# Mutational analysis of a minibinder against a DUF7718 domain-containing protein

The starting design was an 82-residue minibinder modelled against a DUF7718 domain-containing protein from a Chloroflexota bacterium.

Target: MRHVEFRRLLEDNIALRVEFDSERGRIIHFVAQLECQFDDDETWIAVVRYDTAHGYAHRDTMHPHQREEKTRMTMQDYNEAFTMAVNDIVGRRREYYRRYETWLKK

Starting design: RELTMVEFAEAFFERAGYEVTSKTSPDKTELTARHPDGDEYVFFLPNDPEANRFSSATQAIMVFAFMGFKGYEPIIEELLRQ

Modelled complex:
């Protein structure tokens, strides 16, 4: 079984954190998380997380003032789910940033 | 001799045009790969000899494929021939 962990800086205040275990070319479990810094705060805050913590792939949408939302991903194959998760985070990073920033100001 | 995961990652990113630096602690090596266009990766690799080695070419390919790295196959093949 192979463990991989890396962090990719997408923009000065936006990062992707990835962690997965794999066996024979197949992902056993993963985390793909968008982390952001807001205003002058140096703290990195989790904004969106894709993971397999409950035995299936899902997305957690973080919210500063209320409970996170869980959305189950439709694909069963973790390799496909992981690829989609990374592409979503990278492609929508600024949209996710602005949405969370708006919620923070409430 | 076989390359460690740290040595393999360093060679890979250098061949891909990244500037590589590392910071080693007793348990792990933190490898930073920065490209002039602003792309940056930070890897957390174990120092343990048993854990710090790819078991096959397939395993190495899978790790770098999941990073979404375009054009990784020829680089990996070159490094594994050594």
């Amino acid at each position: 079984m192979r463990h991989v962990e890396f962090r990719r800086l997408l923009e000065d205040n936006i990062a992707l954190r990835v962690e997965f275990d794999s066996e024979r070319g197949r992902i056993i479990h993963f985390v793909a998380q968008l982390e952001c810094q807001f205003d002058d705060d140096e703290t990195w805050i989790a904004v969106v997380r894709y993971d397999t913590a409950h035995g299936y792939a899902h997305r957690d949408t973080m919210h500063p003032h209320q409970r996170e939302e869980k959305t189950r991903m439709t694909m069963q194959d973790y390799n496909e789910a992981f690829t989609m998760a990374v592409n979503d985070i990278v492609g929508r990073r600024r949209e996710y940033y602005r949405r969370y920033e708006t919620w923070l100001k409430k | 001799r076989e390359l460690t995961m740290v040595e393999f990652a360093e060679a890979f990113f250098e061949r891909a045009g990244y500037e590589v630096t590392s910071k080693t602690s007793p348990d792990k090596t933190e490898l930073t790969a920065r490209h002039p266009d602003g792309d940056e990766y930070v890897f957390f690799l174990p120092n343990d000899p048993e854990a710090n080695r790819f078991s096959s070419a397939t395993q190495a390919i899978m790790v770098f494929a999941f990073m979404g790295f375009k054009g990784y196959e020829p680089i990996i093949e070159e490094l594994l021939r050594q």

The binder's third strand paired with a target strand, with Glu40, Val42 and Phe44 forming backbone hydrogen bonds to target Leu9, Arg7 and Glu5, respectively. Asp39 made a salt bridge with target Arg8, and Tyr41 and Phe43 lay against target Phe6. The binder's second helix covered an adjacent, largely hydrophobic patch, where Phe66 met target Phe20, Ile27, Asn79 and Phe82.

All structures and outcomes here are model predictions, and none has been tested in the laboratory. Each step was compared with the reference, the best design up to that point. Residues belong to the binder unless assigned to the target.

1. Met5→Phe, in the first helix, was predicted to be strongly beneficial. Methionine had touched target Arg2, whereas phenylalanine made no lasting target contact, and loop residue Phe54 now rested against that arginine. The benefit may therefore have been indirect, through the positioning of the loop. This variant became the reference.

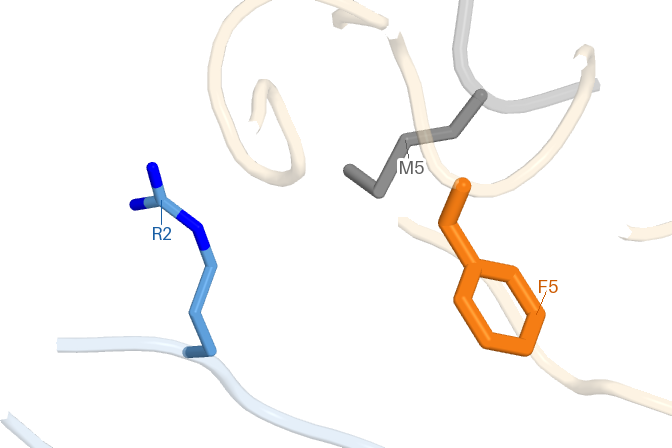
Met5→Phe near target Arg2, with the old side chain in gray, the new one in orange and target residues in blue. These views use one predicted model apiece and draw its polar contacts as dashes; only those that persist from model to model count as bonds in the text.

2. Phe44→Asn was expected to reduce affinity. The backbone hydrogen bond to target Glu5 survived, but packing against target Glu5, Phe6 and Arg7 disappeared. A small polar side chain probably could not cover the strand as the ring had.

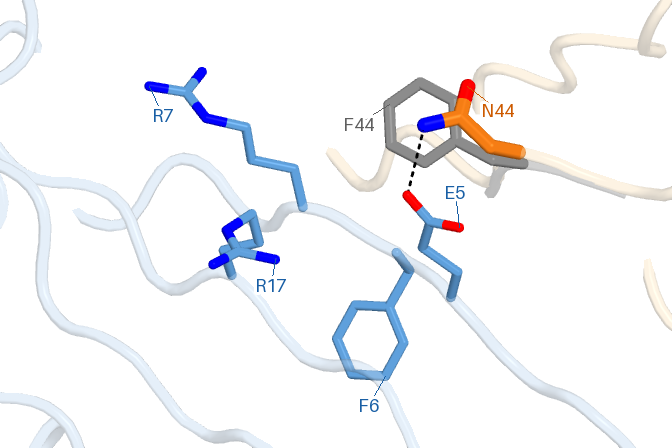
Phe44→Asn with target Glu5, Phe6, Arg7 and Arg17.

3. Tyr41→Phe with Gln59→Tyr was predicted to be very harmful, and no reliable binding arrangement emerged. The first mutation removed the hydroxyl suited to hydrogen bonding with target Arg8, while the second put a bulky ring where the second helix had only grazed target Arg2. Their effects could not be separated.

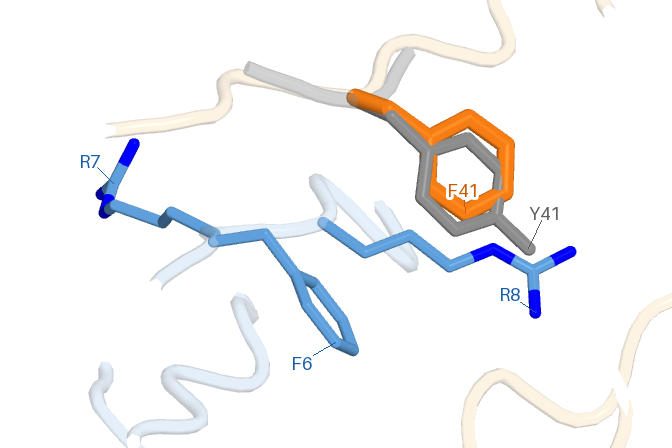
Tyr41→Phe with target Phe6, Arg7 and Arg8.

4. Tyr41→Trp with Pro49→Glu was expected to enhance affinity. Tryptophan still lay against target Phe6 and Arg8, without tyrosine's hydrogen bond, and its broader ring plausibly suited these aromatic and cationic neighbours. Loop position 49 made no persistent target contact in either form, but Asn52 gained a backbone hydrogen bond to target Arg2, which Val63 now also touched. Either mutation could have contributed, and both were carried forward.

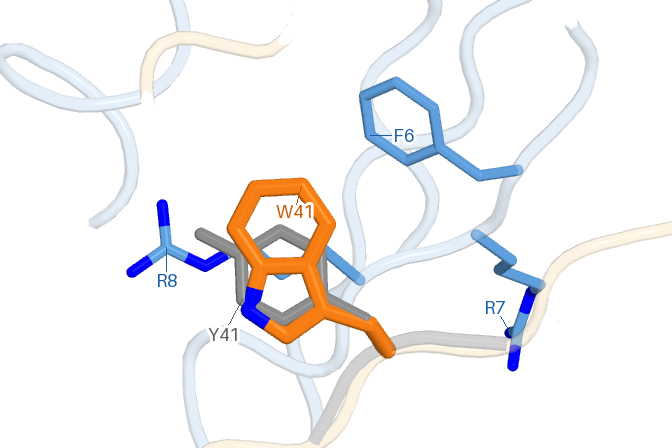
Tyr41→Trp with target Phe6, Arg7 and Arg8.

5. Trp41→Tyr with Phe66→Met was predicted to be neutral. Tyrosine recovered the hydrogen bond to target Arg8, while the Asn52 bond to target Arg2 was lost. Methionine kept contact with target Phe20 and Ile27 and reached Gly25, but left Asn79 and Phe82. Gains and losses may have cancelled, and the reference was unchanged.

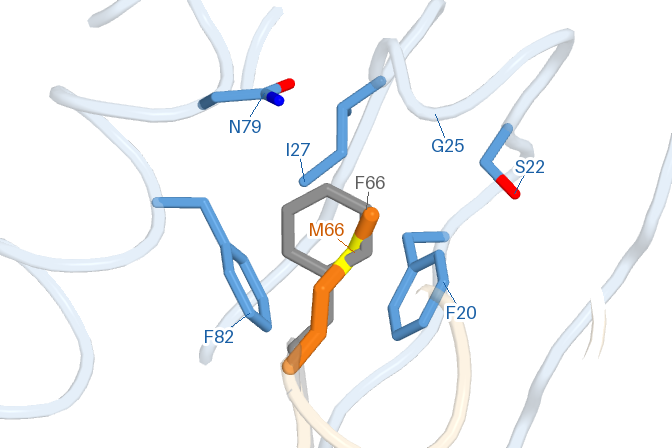
Phe66→Met with target Phe20, Ser22, Gly25, Ile27, Asn79 and Phe82.

6. Phe43→Leu was predicted to be harmless, though not helpful. Leucine preserved the hydrophobic contact with target Phe6, and new packing appeared between Phe5 and target Val4 and between Glu40 and target Leu9. The mutation was not adopted.

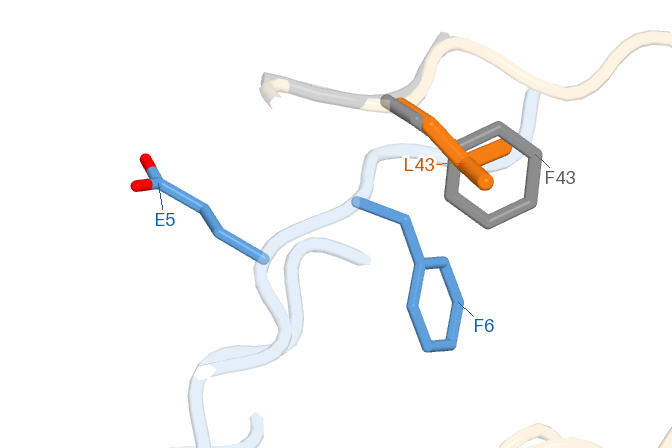
Phe43→Leu with target Glu5 and Phe6.

7. Asp39→Tyr with Trp41→Glu made the design far less likely to bind, by the model, which could not place it with confidence. The pair removed both the salt bridge to target Arg8 and the ring covering target Phe6 and Arg8. Moving the negative charge along the strand apparently did not compensate.

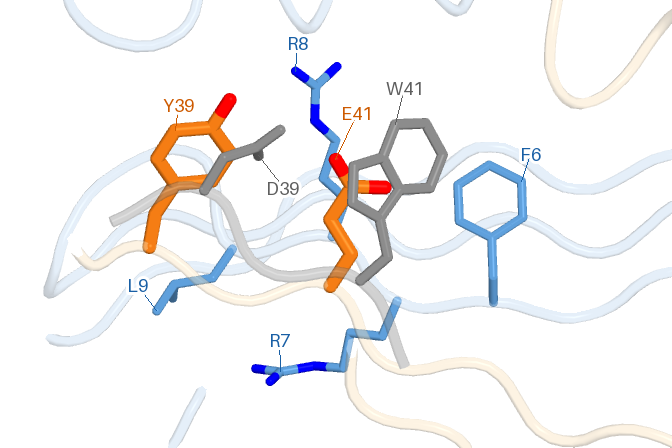
Trp41→Glu and Asp39→Tyr, overlaid on the reference pose, with target Phe6, Arg7, Arg8 and Leu9.

8. Val63→Ser was predicted to be deleterious. Valine had packed from the second helix against target Arg2 and Val4, whereas serine only brushed these residues and target Phe20. A smaller, polar group probably left this mostly nonpolar spot underfilled.

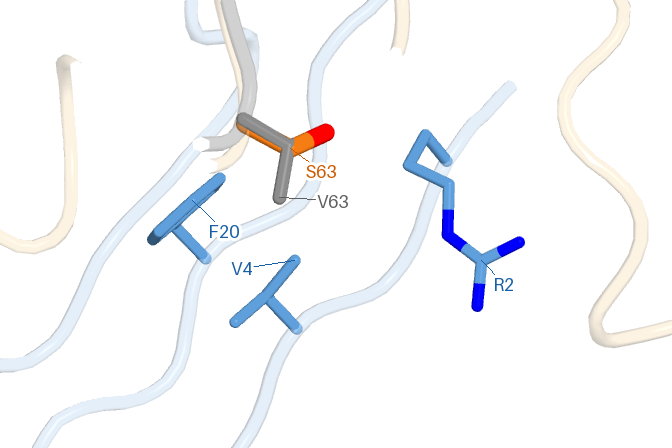
Val63→Ser with target Arg2, Val4 and Phe20.

9. Arg53→Lys with Gln59→Met was expected to give a much weaker binder, and its placement on the target was uncertain. Both original residues had engaged target Arg2, Arg53 through a backbone hydrogen bond and Gln59 through packing. Lysine retains the charge and backbone groups, which casts some suspicion on position 59, but neither mutation was tested alone.

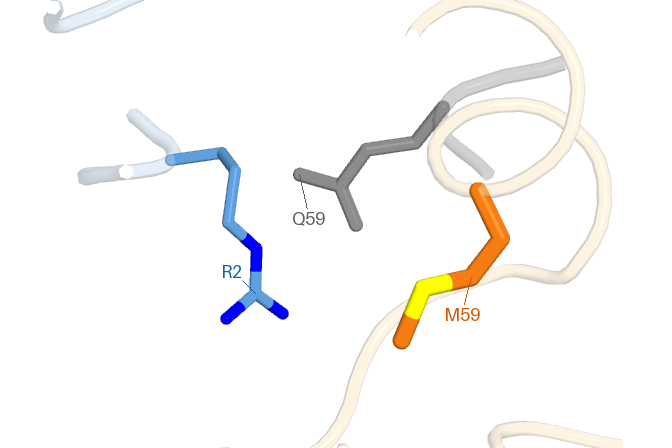
Gln59→Met, overlaid on the reference pose, with target Arg2.

10. Asp39→Lys with Asn52→Trp was predicted to be severely harmful, with no dependable model of the complex. Lysine put a positive charge where aspartate had paired with target Arg8, and tryptophan added bulk to the loop that hydrogen bonded to target Arg2. Charge repulsion, loop distortion or both could have been responsible.

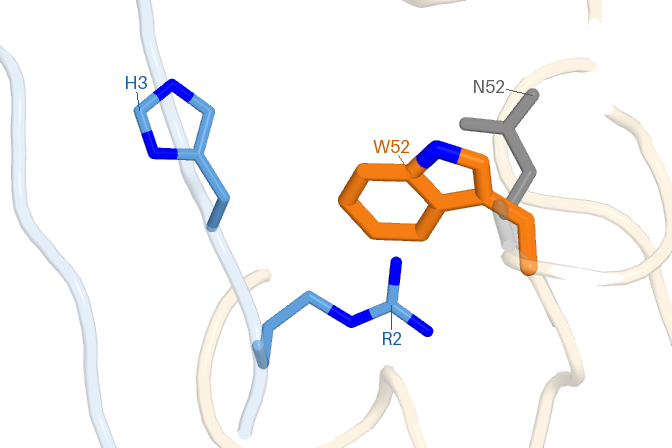
Asn52→Trp, overlaid on the reference pose, with target Arg2 and His3.

11. Gly38→Leu with Phe44→Met was expected to reduce affinity. Glycine had been marginally in contact with target Leu9, and leucine found no stable partner. Methionine kept the backbone bond and packing with target Glu5 but not the contacts with target Phe6 and Arg7, echoing step 2, although position 38 may also have mattered. New packing of Phe5 against target Val4 and Asp39 against target Arg8 did not offset the loss.

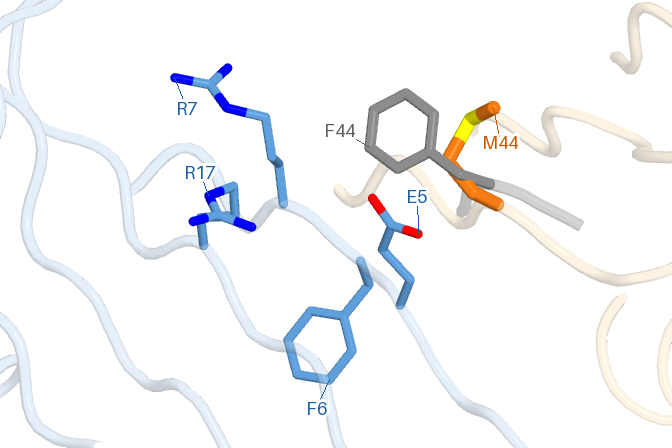
Phe44→Met with target Glu5, Phe6, Arg7 and Arg17.

12. Ala11→Arg with Met62→Arg left the design less likely to bind, by the model. Position 11, in the first helix, stayed off the interface, Arg62 touched target Gly25 as methionine had, and Phe5 reached target Val4. These contacts did not explain the decline.

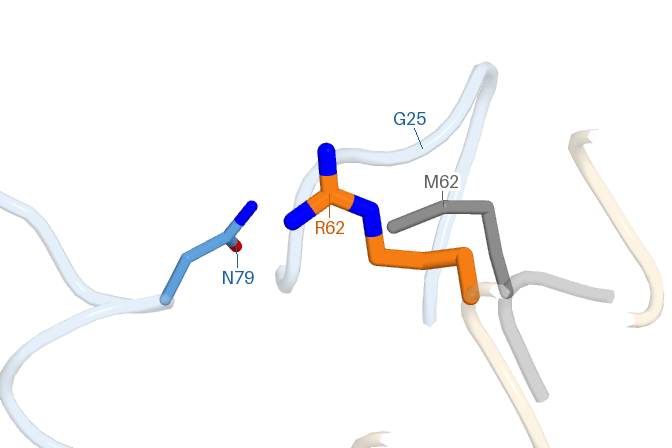
Met62→Arg with target Gly25 and Asn79.

13. Glu40→Val was predicted to be helpful. The backbone hydrogen bond to target Leu9 persisted, and no contact was added. Valine favours strand conformations, so it may have steadied the pairing strand. This variant became the reference.

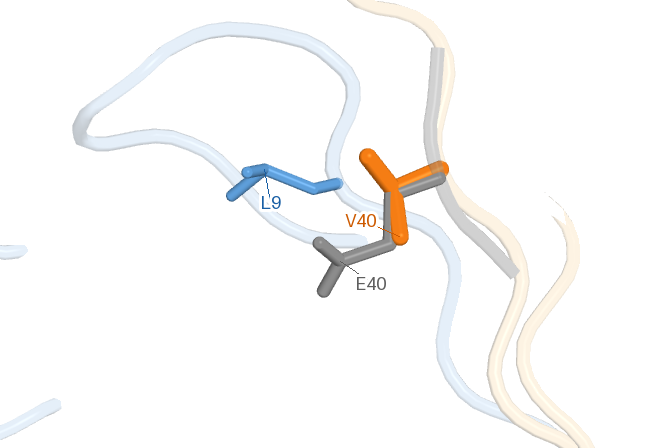
Glu40→Val with target Leu9.

14. Phe43→Leu, repeated on the new reference, was predicted to be harmful. Leucine again touched target Phe6, while Phe5 gained target Val4 and Phe66 gained target Phe82. However, Phe44 lost target Arg7, and Ala51 lost a backbone hydrogen bond to target Arg2. Given step 6, tolerance of leucine seemed to depend on the surrounding sequence.

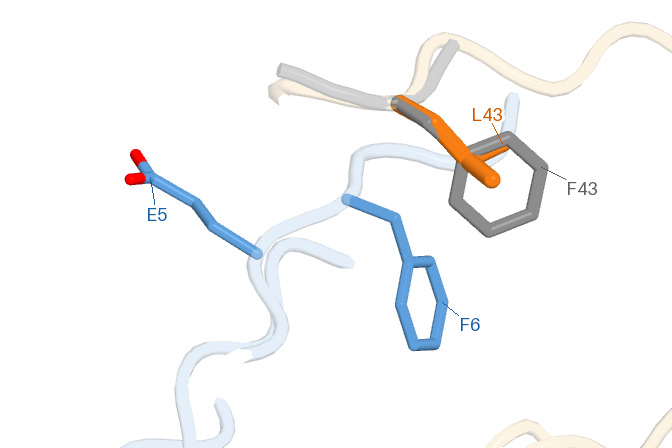
Phe43→Leu with target Glu5 and Phe6.

15. Gln59→Val was expected to reduce affinity sharply. Valine packed more closely against target Arg2 than glutamine had, but the binder shifted. Ala51 and Asn52 lost their backbone bonds to that arginine, and Phe66 lost target Phe20. Glutamine may have helped maintain the register of helix and loop, which would also fit steps 3 and 9.

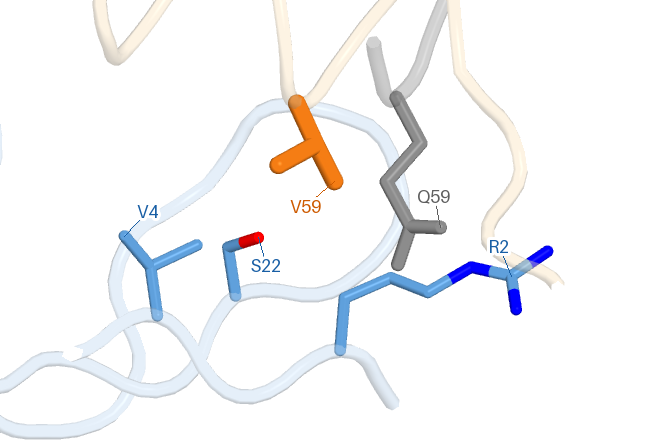
Gln59→Val with target Arg2, Val4 and Ser22, showing the reference binder overlaid on the variant's pose.

16. Phe66→Ala was predicted to be highly deleterious. Phenylalanine had spanned target Phe20, Gly25, Ile27 and Asn79, whereas alanine reached only target Phe20 and Phe82. The patch appeared to need a large hydrophobic side chain, a role methionine could plausibly fill in step 5.

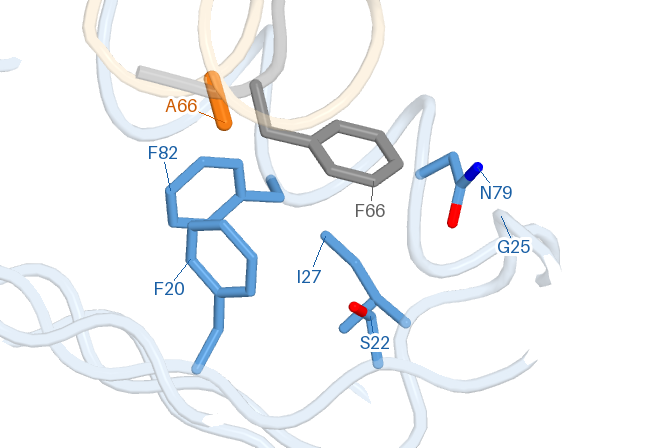
Phe66→Ala with target Phe20, Ser22, Gly25, Ile27, Asn79 and Phe82.

17. Met62→Leu was expected to yield a far weaker binder. The contact with target Gly25 remained and Gln59 gained a hydrogen bond to target Arg2, so the contacts offered no explanation. Methionine's slim, uncharged side chain may have fitted beside the glycine better than either leucine or arginine.

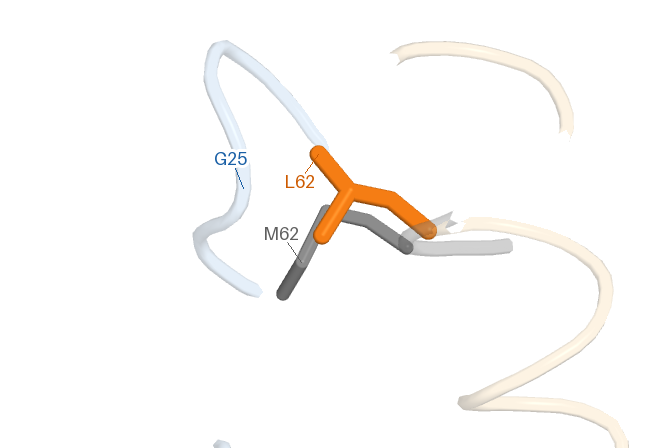
Met62→Leu with target Gly25.

18. Trp41→Tyr, this time alone, was predicted to be very harmful. Tyrosine packed against target Phe6 and Arg8 and hydrogen bonded to the latter, while Phe66 lost target Gly25. The larger ring seemed to be worth more than the hydrogen bond here, supporting a role for tryptophan in step 4. The neutral result of step 5 suggested that this preference depended on other positions.

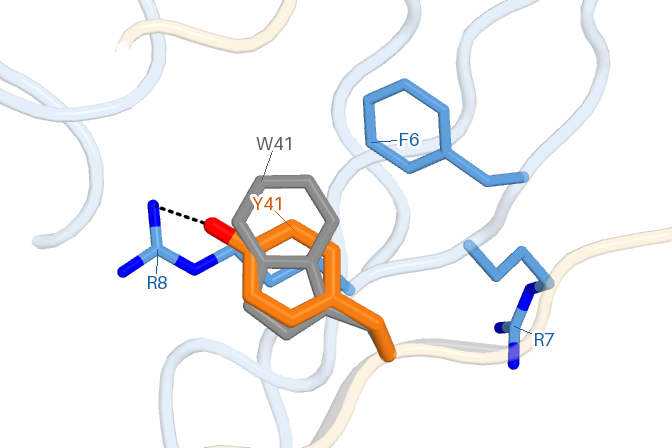
Trp41→Tyr with target Phe6, Arg7 and Arg8.

19. Val63→Ile with Phe66→Ala made binding much less likely, by the model. Isoleucine kept target Val4 and exchanged target Arg2 for Phe20, alanine touched only target Phe82, and Ala51 lost its bond to target Arg2. Since Phe66→Ala alone had been highly deleterious, the result showed only that isoleucine did not rescue it.

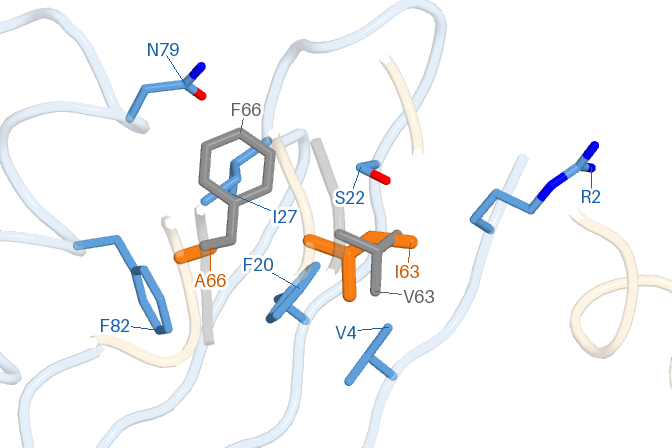
Phe66→Ala and Val63→Ile with target Arg2, Val4, Phe20, Ser22, Ile27, Asn79 and Phe82.

The best design was that of step 13, carrying Met5→Phe, Glu40→Val, Tyr41→Trp and Pro49→Glu. It was expected to be a much stronger binder than the starting design, and its interface was modelled with confidence.

Final design: RELTFVEFAEAFFERAGYEVTSKTSPDKTELTARHPDGDVWVFFLPNDEEANRFSSATQAIMVFAFMGFKGYEPIIEELLRQ

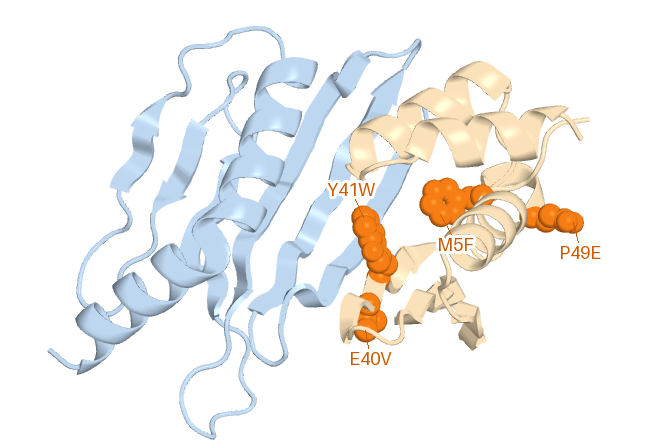
The final complex, with the target in pale blue, the binder in pale orange and side chains that differ from the start as orange spheres.

For this target, the predictions favoured a binder strand paired with target Glu5, Arg7 and Leu9, with strand-forming valine at 40 and aromatic residues at 41, 43 and 44, preferably tryptophan at 41. Asp39 supplied a countercharge for target Arg8, although it was never varied alone. In the second helix, they favoured a large hydrophobic residue at 66 over target Phe20 and Ile27, valine at 63 against target Val4, and methionine at 62 beside target Gly25. Target Arg2 was best held by backbone hydrogen bonds from loop residues 51 to 53 and by packing from Phe54, with Phe5 and Gln59 possibly providing indirect support. The predictions argued against small side chains at 44, 63 and 66, replacing Gln59 or Met62, and stripping the acidic and aromatic groups from around target Arg8.